Designing a minibinder against a bacterial thioredoxin-dependent peroxiredoxin

A phenylalanine on a strand lined with lysines is the most distinctive residue of this site on a bacterial thioredoxin-dependent peroxiredoxin, an enzyme that reduces peroxides. The binder is a helical protein of 64 residues. All structures and binding outcomes described here come from computation rather than measurement.

Target sequence: MTQPRVGDPIPPFEMQADDGSTVSSDGLLGRRYVVYFYPKDDTPGCTTQACSLRDNYRRLVATGVEIFGVSPDSVASHVKFREKYDLPYRLLADVGHQIADAFGTWVEKKFAGKTYKGVERTSFIIGPDGRIEHVLPRVKPVEHIDLLIERLAA

Starting binder: SRAEYFEAMAEAVENGEYELFDELYRKFIEENGAIFENLTPEELEAQEEFDDFYAALMEELEAQ

Co-folded model of the target and the binder:
Amino acid sequence: MTQPRVGDPIPPFEMQADDGSTVSSDGLLGRRYVVYFYPKDDTPGCTTQACSLRDNYRRLVATGVEIFGVSPDSVASHVKFREKYDLPYRLLADVGHQIADAFGTWVEKKFAGKTYKGVERTSFIIGPDGRIEHVLPRVKPVEHIDLLIERLAA
Amino acid sequence: SRAEYFEAMAEAVENGEYELFDELYRKFIEENGAIFENLTPEELEAQEEFDDFYAALMEELEAQ
């Protein structure tokens, strides 16, 4: 799938969150939010990224946004990850990577001579009209929080 | 050491020895913990290449 661009309407989605709620694109209309795609719960890079969001959460919510993390992990995995690191935002289960694929974040990667597909760490800032305001593609875990805050303040 | 683990893991992937990679990755995380707040950006970037492959491998196995 081709990655949506700034100004595009987001692909429709509906995912179960770690707290048992259902989060949908239609249900989020009227709200500004961040959906960030990451590869897997409780791996070093994903933990660094999640903890930096947690540690700066007051600054993030002061901009008026809601934050959602998305990975192919199950709801049960998300519950454990959120509890382990005391994350103050919901994690959405994209089991089977369908939503990542729709957002163009399920991409071809190479490692040690092998080609495989995986989640490219990408953040989307989505406006109240359901359109993309910013895209942070190929985000490094340590760079994410500064870039996100910069874009949200714009 | 971290370097020795990284060499062994990369070699396992090159050779298609994914059970060995899984074993090495899990042992590395167990011995070194999941906390990487003290890593340099370069060290974290190198770690992420292995983490990304591990994540993809686990999802593929779960899909089967």

The binder's third helix supplies most of the starting contacts, while its first helix reaches the target's Phe111 and its second reaches the target's Pro44. Each mutant is made from, and compared with, the parent sequence, meaning the best design up to that point.

1. The binder's Leu44, in the third helix, grazes the target's Val142. What does the larger ring of L44Y do? Predicted binding is about the same, so the parent sequence stays. The tyrosine does pack against Val142, but fuller contact with this valine seems to add little.

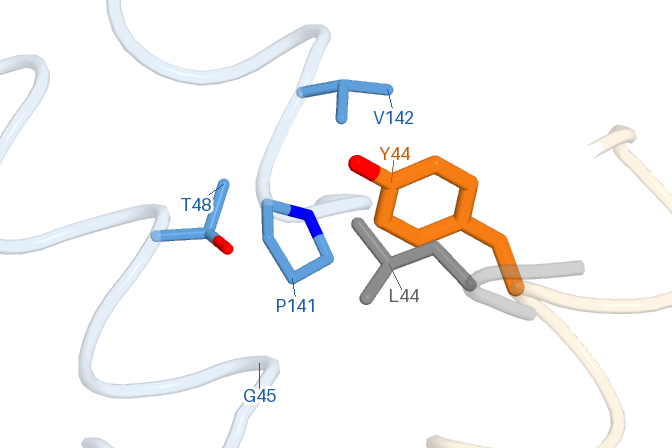
L44Y beside target residues Gly45, Thr48, Pro141 and Val142, with the old side chain gray, the new one orange and the target's residues blue. Each close-up shows one of several predicted models, with close polar atoms joined by dashes; the discussion ignores those that don't recur across predictions.

2. Tyr25, in the binder's second helix, only brushes the target's Thr43 and Pro44. How does Y25Q fare? The modelled interaction gets weaker, and the mutation is dropped. The mutant cannot be placed on the target with confidence. The ring may support the binder's own helical packing, a role its light target contacts would not reveal.

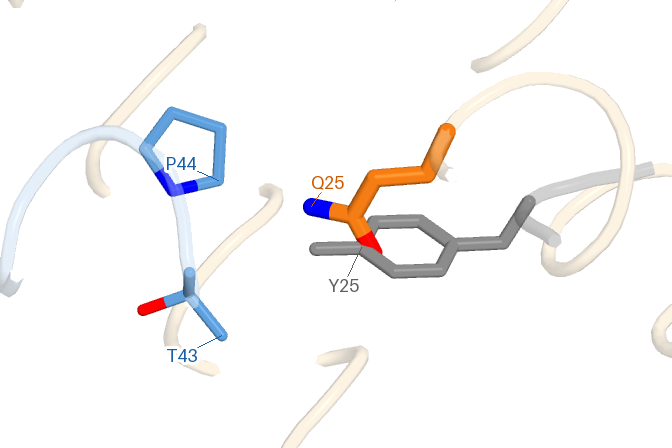
Y25Q with the target's Thr43 and Pro44.

3. Near the end of the third helix, the binder's Glu62 lightly touches the target's Lys40. What follows from E62Y? Affinity is expected to stay much as it is, and the parent sequence is retained. The tyrosine finds no lasting partner, suggesting a peripheral position. Elsewhere, the binder's Phe36 and Leu44 pick up the target's Thr47 and Pro44, respectively, without evident benefit.

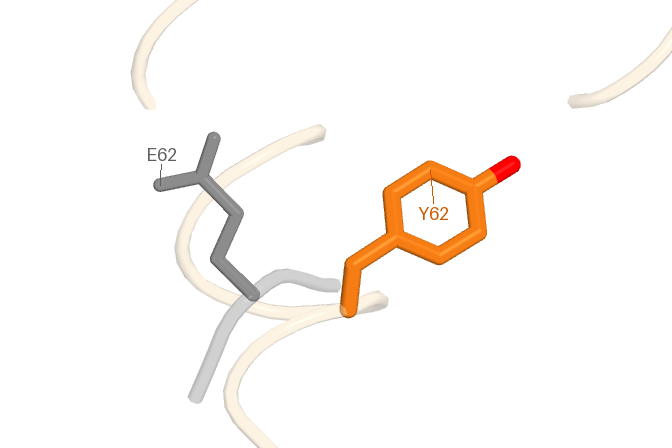
E62Y with the old binder laid onto the new pose and no target residue near enough to draw.

4. In the third helix, the binder's Glu49 rests on the target's Phe111, and its Ala56 on the target's Tyr116. What happens when E49S shrinks one and A56F enlarges the other? The pair is computed to be neutral and is not kept. Both new residues hold the same partners, while the binder's Asp52 gains contact with Tyr116 and its Phe53 with the target's Lys114. Either both positions are tolerant or the two effects cancel.

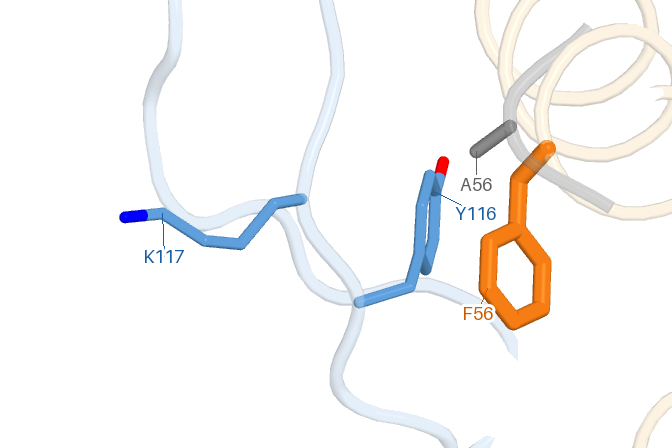
A56F with the target's Tyr116 and Lys117.

5. The binder's Phe50, also in the third helix, packs against the target's Phe111. How does trading its ring for a branched chain, F50I, affect the design? Predicted binding is stronger, and this mutant becomes the parent sequence. Ile50 still lies against Phe111, so the partner is unchanged. A compact hydrophobic side chain probably fits beside the target's ring more comfortably than another ring does.

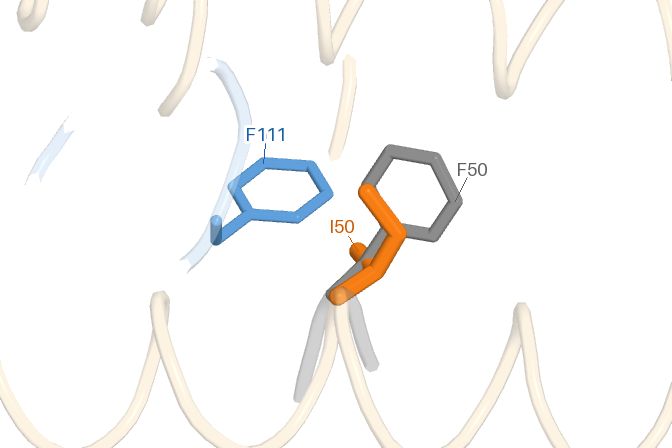
F50I with the target's Phe111.

6. One turn along, the binder's Phe53 packs on the target's Phe111 and Tyr116, and its backbone hydrogen-bonds to Tyr116. What does the same exchange do here, as F53I? It is expected to reduce affinity and is discarded. Ile53 touches both rings and the target's Lys114, and the binder's Ala10 and Asp52 gain contacts with Phe111 and Tyr116, respectively. However, the backbone hydrogen bond disappears, as does one from the binder's Glu59 to the target's His97. Phenylalanine's shape may seat this stretch of helix better.

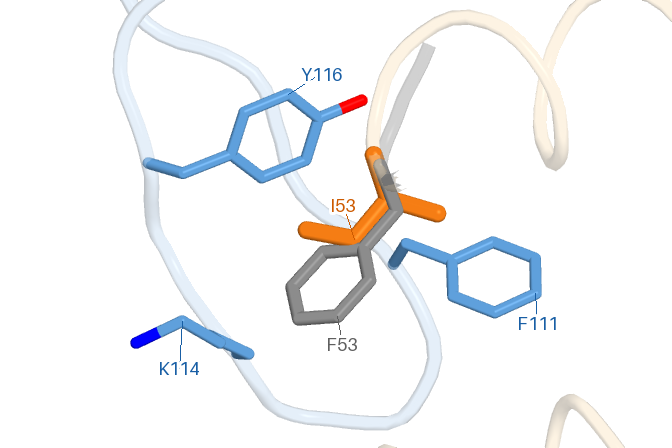
F53I with the target's Phe111, Lys114 and Tyr116.

7. Early in the third helix, the binder's Glu45 has no persistent target contact and its Gln47 just reaches the target's Pro44. What comes of E45D with Q47M? The modelled interaction gets stronger, and both mutations enter the parent sequence. Asp45 forms a salt bridge with the target's Lys140, Met47 packs on Pro44, and the binder's Phe53 adds contact with the target's Lys114. An acid suits a lysine and a nonpolar chain suits a proline ring, so either mutation, or both, could be responsible.

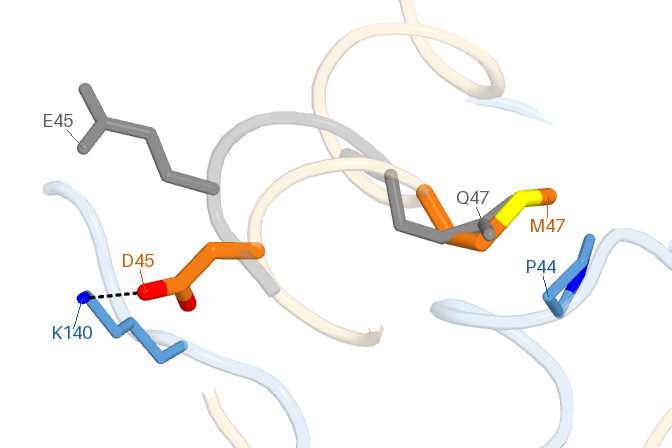
Q47M and E45D with the target's Pro44 and Lys140.

8. The binder's Asp51, midway along the third helix, packs on the target's Thr43 and hydrogen-bonds to the backbone of the target's Gly45. How does the hydrophobic replacement D51L compare? It is computed to be unfavorable, leaving the parent sequence in place. Leu51 packs on the target's Thr43 and Pro44 but cannot make the hydrogen bond, and the pose shifts. New hydrogen bonds reach the target's Lys114 and Tyr116, while the binder's Val13, Ile29 and Glu48 lose their packing on the target's Ala112, Pro44 and Pro141, respectively. The aspartate probably helps position the binder by satisfying an exposed backbone NH.

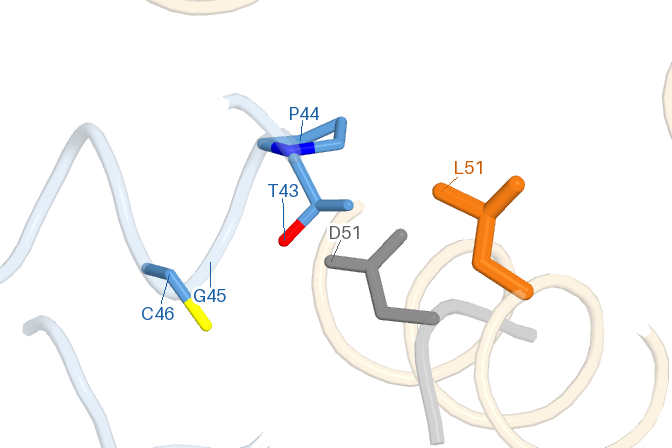
D51L with the target's Thr43, Pro44, Gly45 and Cys46.

9. The binder's Leu44 still makes only glancing contact with the target's Val142. What about a polar side chain, L44Q? This mutation is expected to enhance affinity and is carried forward. Gln44 touches Val142 just as lightly, so its own contacts do not explain the result. A hydrogen bond appears between the binder's Glu37 and the target's Thr48, and glutamine may also suit a partly exposed position better than leucine or tyrosine.

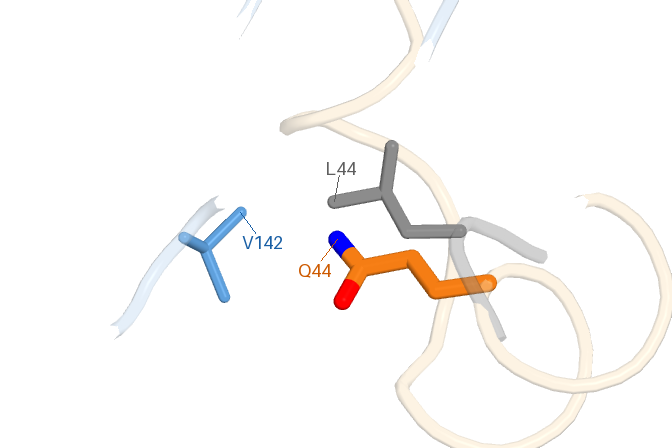
L44Q with the target's Val142.

10. Ala10, in the binder's first helix, skims the target's Phe111 and Ala112, and the binder's loop residue Glu37 hydrogen-bonds to the target's Thr48. What is the effect of A10K plus E37A? Predicted binding hardly moves, and neither mutation is adopted. Lys10 packs on Phe111 and Ala112, while Ala37 only grazes Thr48 and the target's Val142. The hydrogen bond may be dispensable, or the added packing may offset its loss.

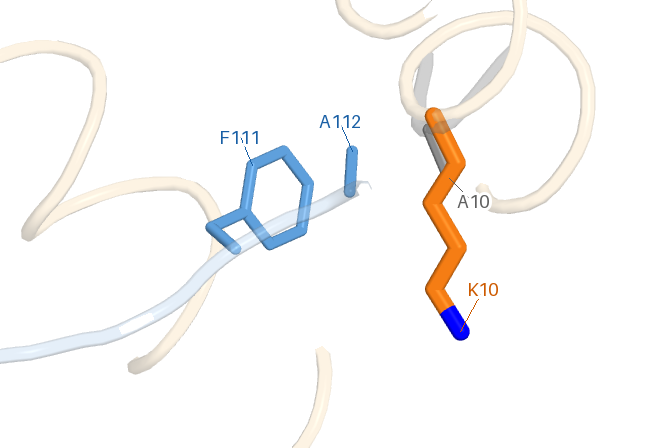
A10K with the target's Phe111 and Ala112.

11. In the binder's first helix, Val13 packs on the target's Phe111 and Ala112, and Glu14 brushes the target's Ala112 and Lys114. In its third, Phe53 lies against the target's Phe111, Lys114 and Tyr116, and Glu62 grazes the target's Lys40. How do V13F, E14D, F53W and E62R do together? Predicted binding is weaker, so all are set aside. Phe13 has no stable target contact, and Trp53 keeps both rings and the backbone hydrogen bond but loses Lys114. Asp14 gains a salt bridge to Lys114, and Arg62 skims the target's Pro72, Val95 and Gly96. The binder's Asp52 stops packing on the target's Lys109, and its Glu59 now packs on the target's His97 without hydrogen-bonding. The larger rings may fit poorly around Phe111, though no single mutation can be blamed.

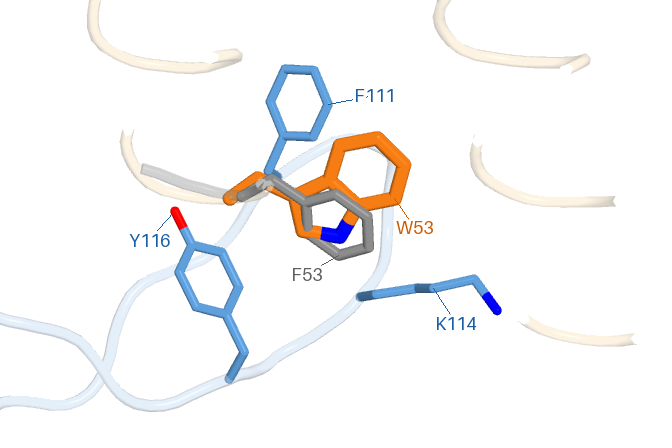
F53W with the target's Phe111, Lys114 and Tyr116.

12. The binder's Thr40 sits in a loop with no regular target contact. Does T40S make a difference? The modelled interaction is essentially unchanged, and the parent sequence stands. Serine also stays clear of the target, as might be expected of a conservative exchange away from the interface.

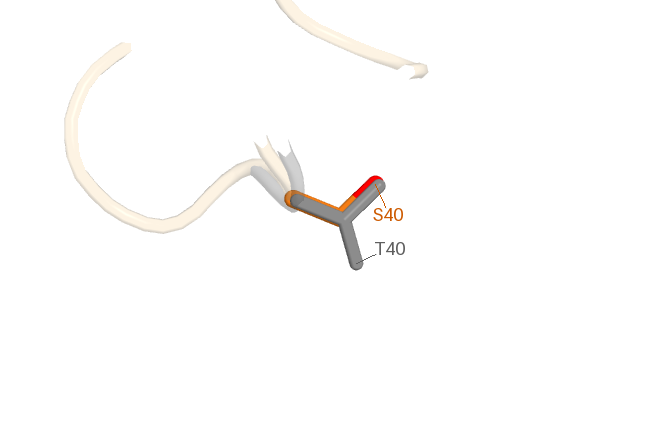
T40S, with no target residue close enough to show.

13. Along the binder's third helix, Ile50 contacts the target's Phe111, Ala56 the target's Tyr116, and both Tyr54 and Met58 the target's Lys40. What results from combining I50S, Y54E, A56Y and M58W? The set is computed to be strongly unfavorable and is rejected. Ser50 loses hold of Phe111, and Glu54 only brushes the target's Lys40 and Thr43. Tyr56 and Trp58 keep their partners, and the binder's Asp51 regains its hydrogen bond to the target's Gly45 backbone. Lost packing at binder positions 50 and 54 is a plausible cause, although the mutations are not separated.

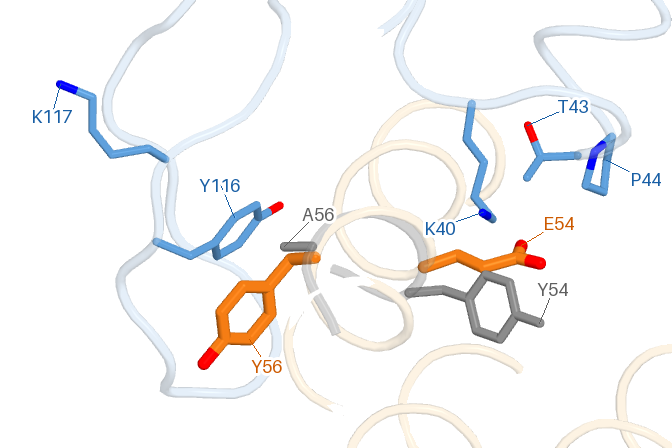
A56Y and Y54E with the target's Lys40, Thr43, Pro44, Tyr116 and Lys117.

14. The binder's Ala55, in the third helix, nestles against the target's Pro39 and Lys40. What does adding a hydroxyl through A55S do? Expected affinity is about level, so the alanine stays. Ser55 keeps only Lys40, the binder's Tyr54 stops packing on that lysine, and the binder's Glu59 loses its hydrogen bond to the target's His97. These contacts apparently can loosen at little cost.

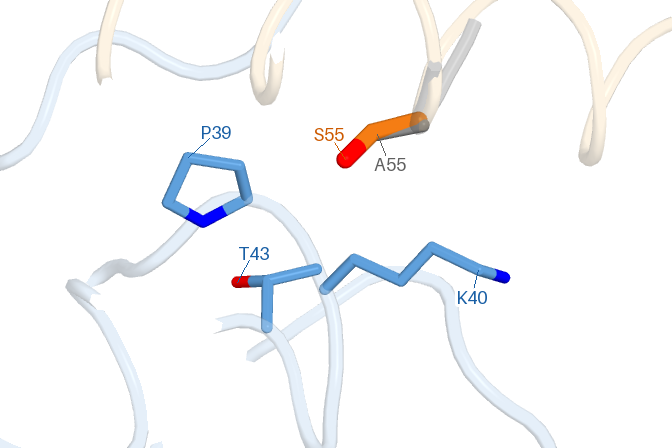
A55S with the target's Pro39, Lys40 and Thr43.

15. The binder's Val13 packs on the target's Phe111 and Ala112. In the binder's second helix, Asp22 has no steady partner and Ile29 meets the target's Pro44, while Glu37 in the following loop hydrogen-bonds to the target's Thr48. Where do V13I, D22L, I29V and E37A lead? The modelled interaction gets stronger, and this mutant takes over as the parent sequence. Ile13 and Val29 keep their partners, Leu22 stays off the target, and Ala37 gives up the hydrogen bond for light contact with the target's Thr48 and Val142. Phe111 gains packing from the binder's Ala10 and loses it from the binder's Phe53. A closer fit of the first helix could contribute, but the credit belongs to the group.

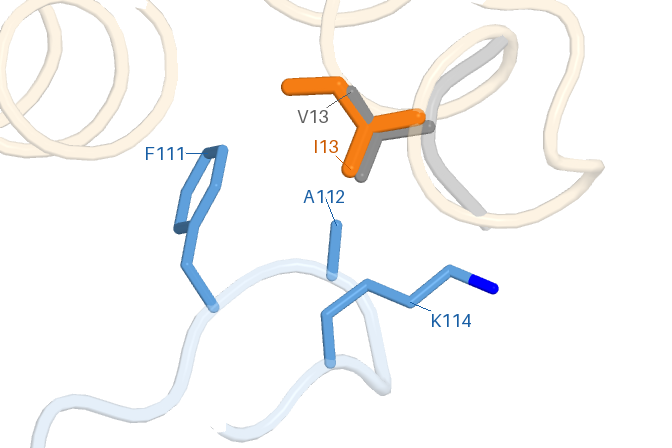
V13I with the target's Phe111, Ala112 and Lys114.

16. The binder's Glu48 makes a salt bridge with the target's Arg121 and packs on the target's Pro141. Further along the same helix, Ile50 rests on the target's Phe111, Ala55 rests on the target's Lys40, and Glu62 grazes that lysine. How does a mutant with E48R, I50Y, A55T and E62L perform? Predicted binding is much weaker, and the parent sequence is kept. No reliable pose emerges, so any explanation is tentative. Arg48 would face a like charge in Arg121, and Tyr50 restores a ring where isoleucine is preferred to phenylalanine.

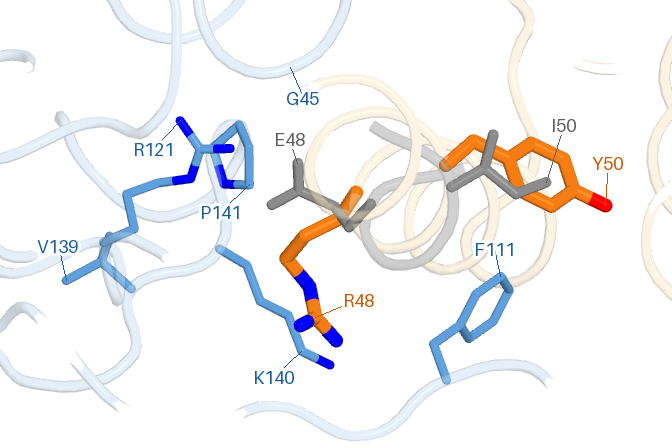
E48R and I50Y with the target's Gly45, Phe111, Arg121, Val139, Lys140 and Pro141.

17. Asp52, in the binder's third helix, packs on the target's Lys109 and Tyr116 and forms a salt bridge with that lysine. What does reversing its charge with D52K do? It is expected to reduce affinity sharply and is not retained. Lys52 makes no lasting target contact, the binder's Gln44 comes off the target's Val142, and the binder's Glu59 loses its hydrogen bond to the target's His97. Replacing attraction to Lys109 with repulsion is the likely cause.

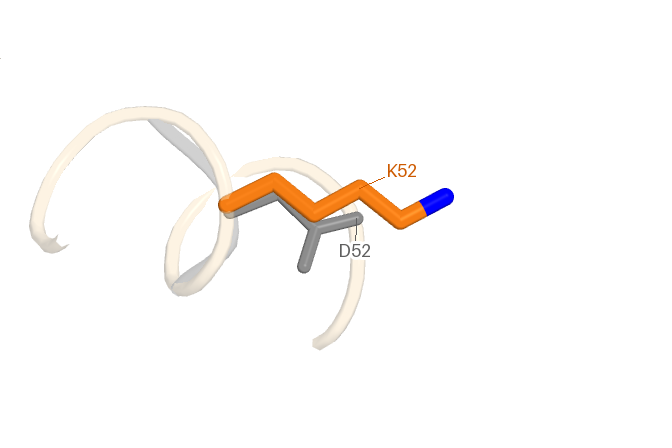
D52K with the old binder laid onto the new pose and no target residue within drawing range.

18. Glu30, in the binder's second helix, has no consistent contact with the target. How does the charge reversal E30K turn out? It is computed to be neutral, and the parent sequence remains. Lys30 also finds no partner, which suggests that charge matters mainly where it faces the target.

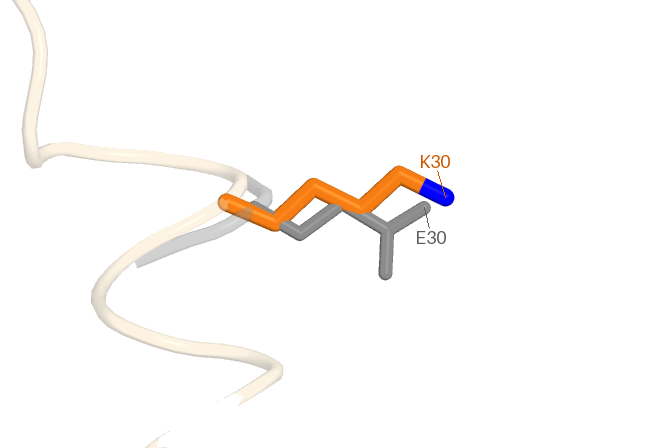
E30K, with no target residue nearby to draw.

The best design is mutant 15, which carries V13I, D22L, I29V, E37A, L44Q, E45D, Q47M and F50I. Its predicted binding is much stronger than that of the starting binder, and its interface is modelled with confidence.

Final binder: SRAEYFEAMAEAIENGEYELFLELYRKFVEENGAIFANLTPEEQDAMEEIDDFYAALMEELEAQ

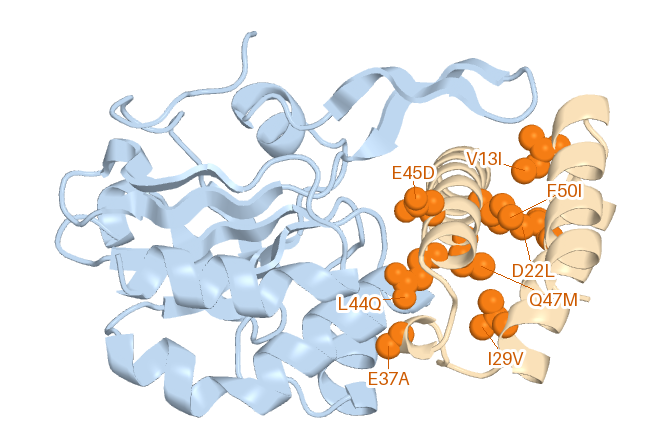
The whole final complex, with the target pale blue, the binder pale orange and the side chains that differ from the start as orange spheres.

The predictions favor a binder that packs around the target's Phe111 and Pro44 and offers acids to its basic residues. Near Phe111, they prefer isoleucine to phenylalanine at binder position 50, with a branched hydrophobic residue at 13. Binder position 53, against the target's Lys114 and Tyr116, does best with phenylalanine. Pro44 is covered by the binder's nonpolar Val29, Phe36 and Met47, and the target's Lys40 by the binder's Tyr54, Ala55 and Met58, though most of these are not tested alone.

Among the acids, the binder's Asp52 opposite the target's Lys109 has the clearest support, followed by its Asp51 near the target's Thr43 and Gly45. The binder's Glu48 and Asp45 pair with the target's Arg121 and Lys140, but their evidence comes from combined mutations. The predictions also favor glutamine at binder position 44 and keeping the binder's Tyr25, while the exchanges tried alone at binder positions 30, 40, 55 and 62 matter little.

The models argue against a positive charge at binder position 52, leucine at 51 and isoleucine at 53. Less directly, they discourage arginine at 48, serine or tyrosine at 50, and larger rings at 13 and 53. Extra contacts alone do not reliably strengthen predicted binding to this target.